The target is a dockerin domain-containing protein.

Target sequence: MKITGLILFIMFYLTAISSAQPPDTLWTGAYGGNDAEQGWAVQQTSGGGYVIAGYTLSFGAGIRDVYLVRVGYPCDYVPGDINGDDNVMGNDVTYGVRYFKGIGPQPPDSCWNDSTSSWLYSAGDVNGSCTFMGNDITFLVGYFKGCNPEILWCPQTP

Starting minibinder sequence: GYSRQIQLFKDKNGPVLIEVESDYDKKKKTLDLEIIIYAKKRIHSYRFIFDKNGKIIKYSYNSRPRQ

This is the structural model for those sequences.
Amino acid sequence: MKITGLILFIMFYLTAISSAQPPDTLWTGAYGGNDAEQGWAVQQTSGGGYVIAGYTLSFGAGIRDVYLVRVGYPCDYVPGDINGDDNVMGNDVTYGVRYFKGIGPQPPDSCWNDSTSSWLYSAGDVNGSCTFMGNDITFLVGYFKGCNPEILWCPQTP
Amino acid sequence: GYSRQIQLFKDKNGPVLIEVESDYDKKKKTLDLEIIIYAKKRIHSYRFIFDKNGKIIKYSYNSRPRQ
């Protein structure tokens, strides 16, 4: 049952993953200790996510339990870098103000938030509310003035 | 038992280190699997707990800046 149920679950995920399948790492390797009772392999997908496949050995059962996991593309951003130039500076405030006024471009990066089923401009969520709104710009100004000691982020994004 | 494995991938934005940690409880037949991705700007952690039937009974994600 466990293998049969896992195989069906894996087949569903593999179908979704296989349509995005080439990627290749130019280099792979395994480092660190490994328990002989388990083995794992990781492959990068062309969509920027990863597939992890592995097994556990179960004495007495005589059969490996097989696991297949897909994790999506990790959303990699700098909190406060609203304009996407990898720096957190006053021009990020200006960029955000122009965006909210409807006269400037949207932030260049967004992350999918599964808990809200929506996209978030994660670098802009400097107060950690998991929304990007005008009060994030006020918060960022406060950071530059020394009123807010650190820039926050949404813990639930990739 | 416990297992830890580390792999390095080349990405267009530089190398990405991926750590797979797993702890299989033979008595409960549960697997605690954590996947940690050390990307350029952030560290991303995915954690799954599988029950004896291979069903995911807990999932969590967390990320934090690399500094």

Every structure and outcome here reflects a computed view of the interface, not a laboratory measurement.

Does Y61F disrupt the binder's association with the target? No, predicted association is essentially unaffected. In the binder's fifth strand, tyrosine rests against target T157 and P158, while phenylalanine keeps only P158. The hydroxyl appears dispensable here, and the starting design stays.

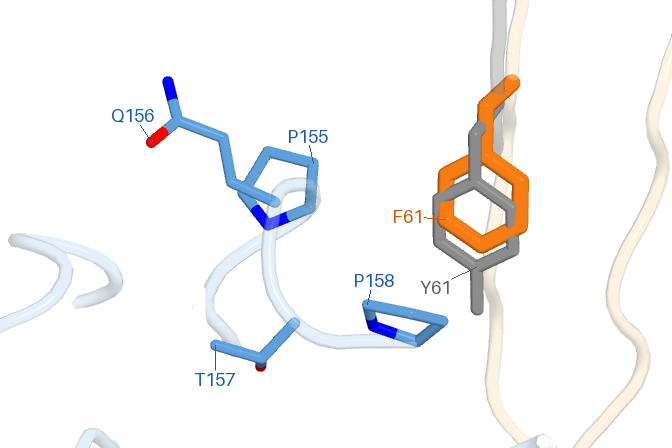
Y61F beside target T157 and P158, with the old side chain gray, the new one orange and target residues blue. Each close-up shows one of several predicted models, with close polar atoms joined by dashes; the discussion ignores those that don't recur across predictions.

Up, down, or flat: binding after I6T/Y24Q? Sharply up, by prediction, making this mutant the best design so far. Binder position 6, in the first strand, gives up target Y31. In the second strand, position 24 trades packing against target T56 for a hydrogen bond to the L57 backbone and contact with F59. Glutamine's flexible amide may suit that backbone, though neither mutation is tested alone.

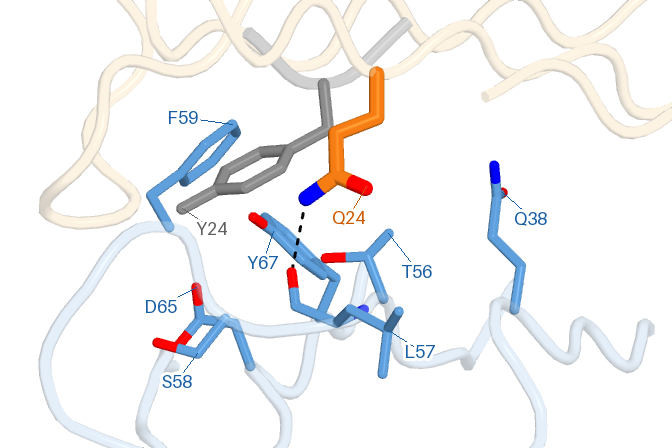
Y24Q near target T56, L57 and F59.

Is I18L/Y61T worth making? Probably not; binding is predicted to fall. Leucine preserves the second strand's contacts with target V42 and Y50, but threonine at 61 loses target Q156, T157 and P158. The missing ring is a plausible cause, although leucine could contribute.

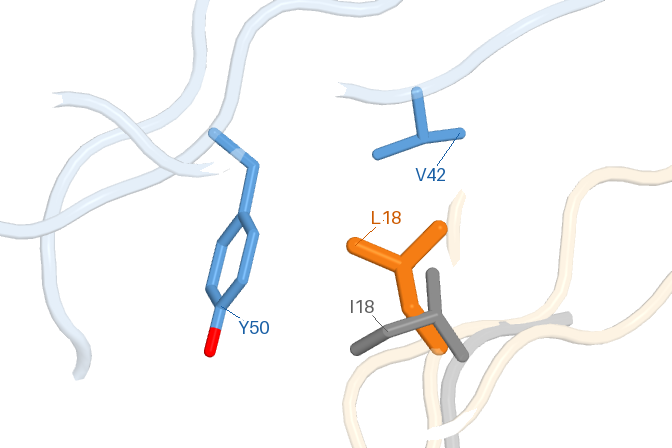
I18L beside target V42 and Y50.

Does K29M/R42I disrupt association? No, the prediction hardly moves, and the pair is not kept. Either side chain at 29, in the third strand, touches target F59. At 42, in the fourth, isoleucine loses target W153 but retains Y77 and the backbone hydrogen bond to D76. New hydrogen bonds from binder S63 to target C154 and P155 may compensate.

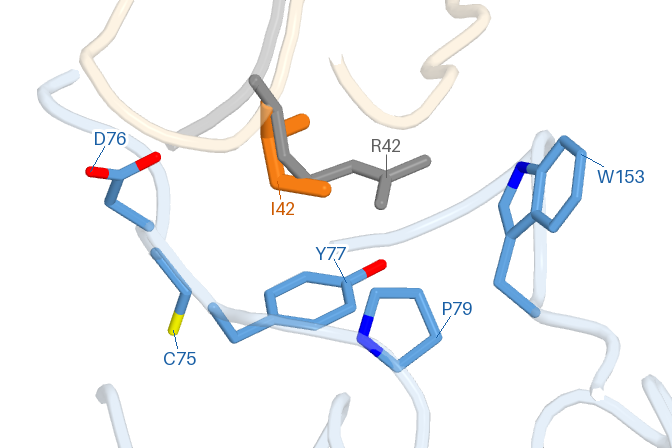
R42I with target D76, Y77 and W153.

Does binding go up, down, or stay flat after K12M/I56E? Down, according to the prediction. Both are loop mutations: methionine loses a glancing contact with target Y73, and glutamate just brushes target T4 and G5. The binder becomes more negative, but these faint contacts do not explain the decline.

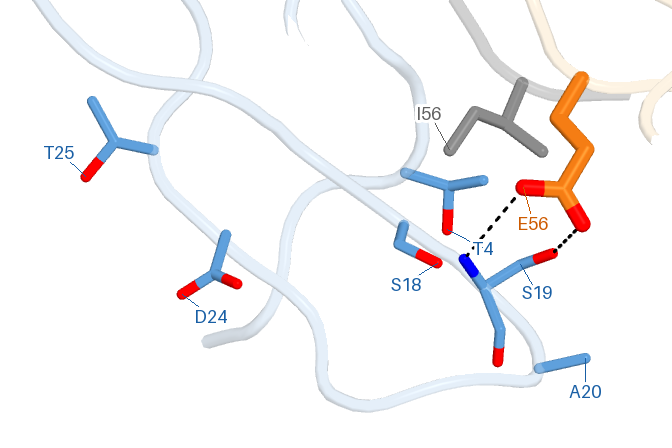
I56E with target T4, S18 and D24.

What about N62S: is it worth it? Not for binding; no change is expected. This fifth-strand asparagine only grazes target P155, and serine has no stable partner, so little seems at stake. Asparagine stays.

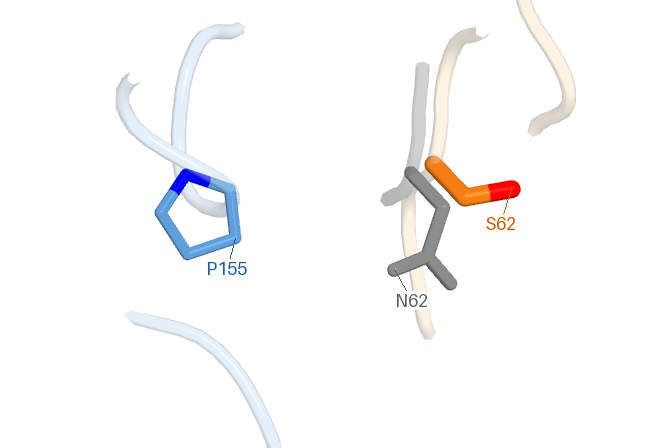
N62S near target P155.

Does R42V disrupt association? Yes, modelled association weakens. Valine keeps the backbone hydrogen bond to target D76 and the contact with Y77, but lacks arginine's reach to W153. The R42I mutant also loses W153 without an overall penalty, so that loss is an incomplete explanation; its extra bonds from binder S63 are absent here.

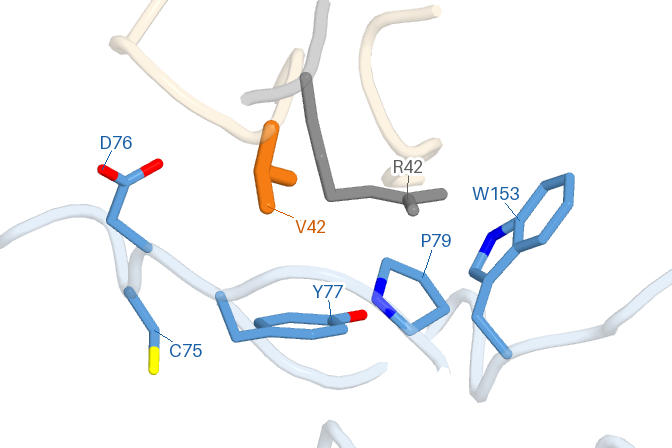
R42V with target D76, Y77 and W153.

Up, down, or flat after A39R? Predicted binding is up, and the mutation is carried forward. Alanine in the third strand touches only target D76. Arginine keeps that contact, lies against P74, and hydrogen-bonds to Y73 and the P74 backbone, suggesting that a long hydrogen-bond donor suits this target loop. Binder H44 loses its hydrogen bond to target D76, but that also happens in neutral and poorer mutants.

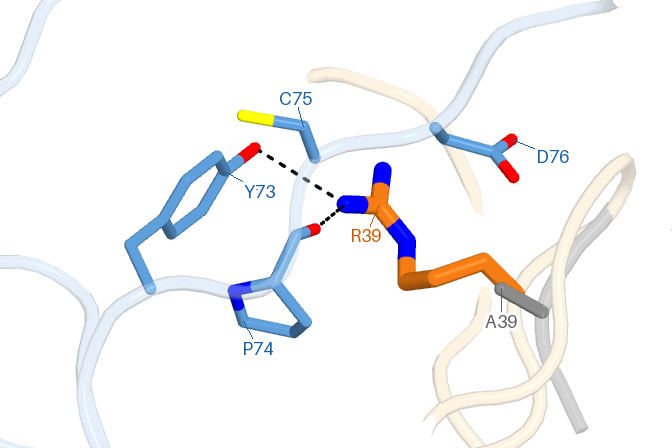
A39R beside target Y73, P74 and D76.

Would I37F be worth adding? Probably not, as binding is expected to drop. Isoleucine in the third strand touches target P74, and phenylalanine reaches Y50 and V71 too. However, binder R39 stops packing against target P74. The ring may crowd this patch, so more contact need not mean a better fit.

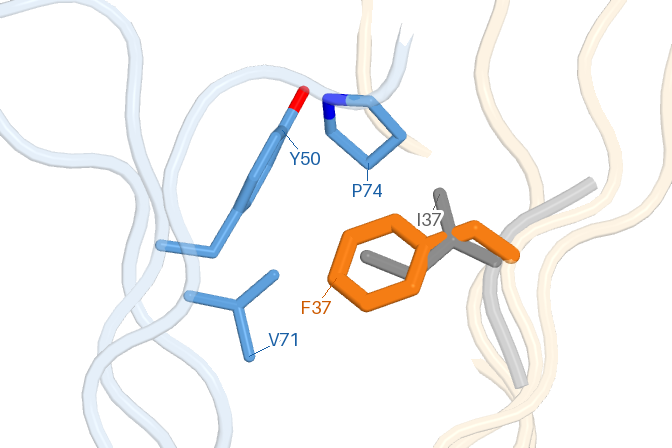
I37F with target Y50, V71 and P74.

Does K41H disrupt association? No, association is predicted to improve, and histidine joins the best design so far. This loop position loses its salt bridge to target D86, yet keeps its backbone hydrogen bond to D76 and its packing along D76, Y77 and V78. A compact ring may fit that stretch better, and new hydrogen bonds between binder S63 and target P155 may help.

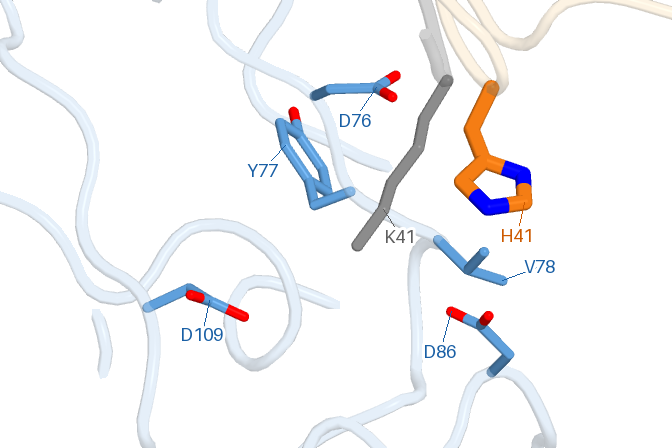
K41H near target D76, Y77, V78 and D86.

Is binding up, down, or flat with F9L? Far down, in the prediction. The first-strand phenylalanine spans target V42, Q43, Q44 and Y50, whereas leucine reaches only Y50. Binder V16 also loses target Y50. Being hydrophobic is apparently not enough here without the ring's broad face.

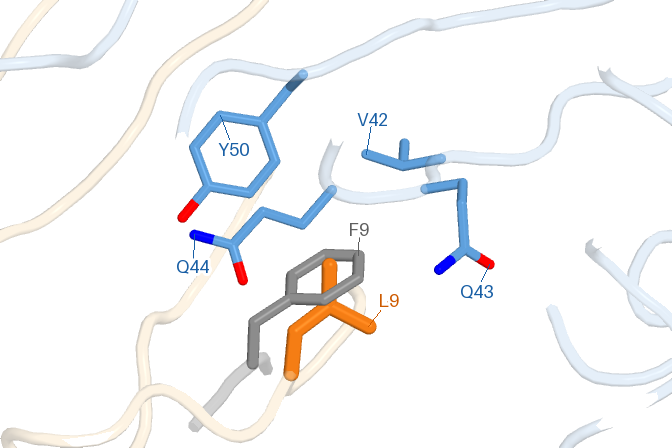
F9L with target V42, Q43, Q44 and Y50.

Is V16F worth a try? Probably not; a large loss of binding is predicted. Valine in the second strand sits against target Y50, but with phenylalanine the binder cannot be placed reliably on the target. Overcrowding is plausible, though there is no dependable structure to confirm it.

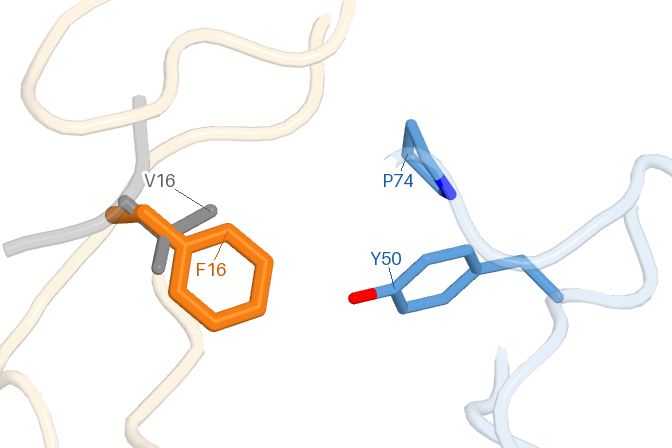
V16F near target Y50 and P74.

Does Q7S/I37F disrupt association? Yes, computed association is weaker. First-strand position 7 exchanges a marginal contact with target V42 for a hydrogen bond to T28, while binder F37 again spreads from target P74 onto Y50 and V71. I37F is unfavorable alone, and serine evidently does not rescue it.

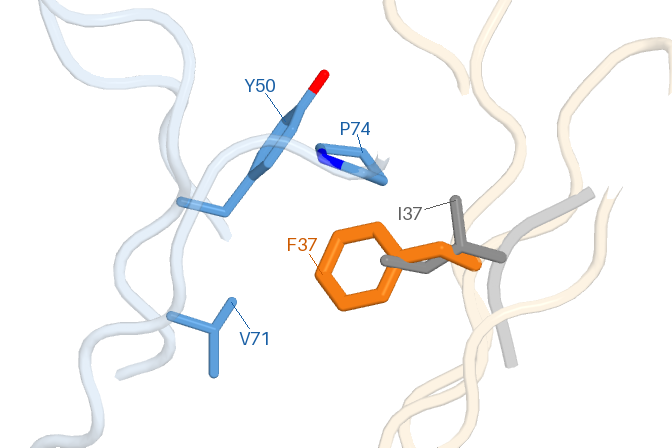
I37F, from Q7S/I37F, beside target Y50, V71 and P74.

Up, down, or flat: binding with V20I/I37F? The prediction is down. Second-strand position 20 keeps target W40 but swaps I52 for V42, and the ring at 37 adds target Y50 and V71 as before. I37F could account for the decline, leaving the effect of V20I uncertain.

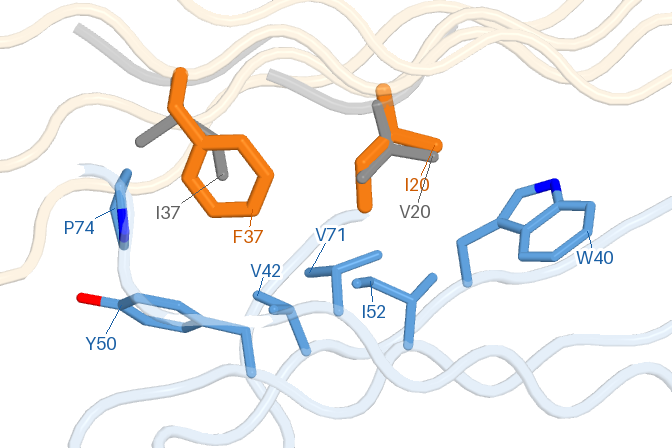
V20I/I37F with target W40, V42, Y50, I52, V71 and P74.

Consider I18K: is it worthwhile? Probably not, since predicted binding falls steeply. Isoleucine covers target V42 and Y50, while the lysine mutant yields no trustworthy arrangement of the complex. The likely cost is burying a charge against a hydrophobic patch.

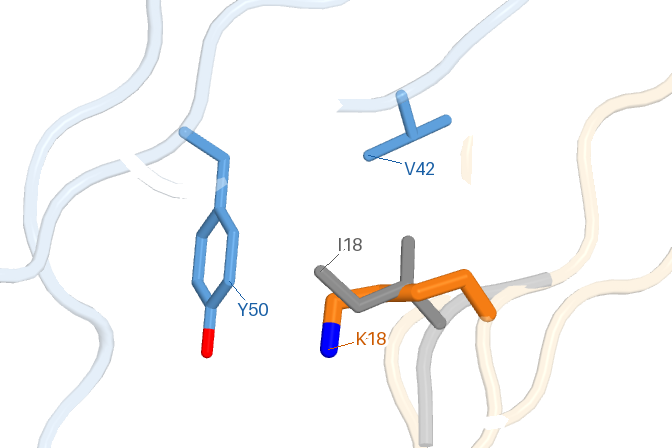
I18K beside target V42 and Y50.

Does P65K disrupt association? Yes, severely, according to the prediction. Proline in the fifth strand lies against target W153; lysine instead forms a salt bridge with target D86. Binder H44 and Y61 also lose target P158, and binder S63 loses its backbone pairing with target P155. Proline's rigidity may hold this strand along the target's tail in a way that a salt bridge cannot replace.

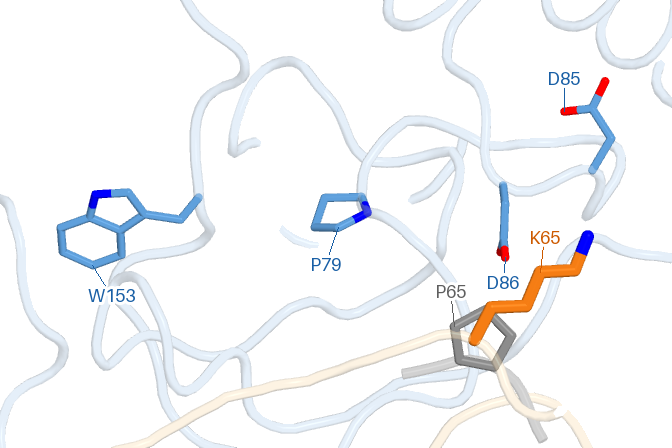
P65K near target D86 and W153.

The best design overall carries I6T/Y24Q/A39R/K41H and is predicted to bind far better than the start, with a confidently modelled interface.

Final sequence: GYSRQTQLFKDKNGPVLIEVESDQDKKKKTLDLEIIIYRKHRIHSYRFIFDKNGKIIKYSYNSRPRQ

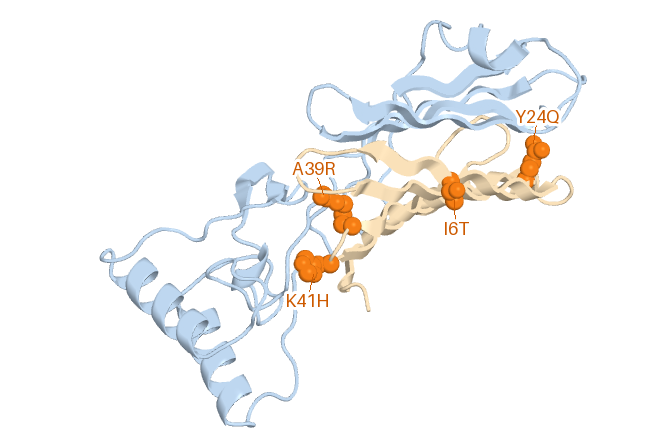
The final complex, with the target pale blue, the binder pale orange and the I6T/Y24Q/A39R/K41H side chains as orange spheres.

Against the target's strands, the predictions favor closely fitted hydrophobic side chains: an aromatic ring at binder position 9 and aliphatic residues at 16 and 18, together covering target V42 and Y50. Binder V20, L31 and L33 continue this surface over target W40, though none is tested alone.

Along the target's loops, they favor hydrogen bonding: arginine at binder position 39 for target Y73 and P74, histidine at 41 and arginine at 42 with their backbones bonded to target D76, and glutamine at 24, tested only with I6T, for the target's L57 backbone. The target's tail, from W153 to P158, appears to prefer proline at binder position 65 and probably an aromatic ring at 61.

In the binder, the predictions argue against bulky rings at 16 or 37, a charge at 18, leucine at 9, valine at 42, and trading the proline at 65 for a salt bridge.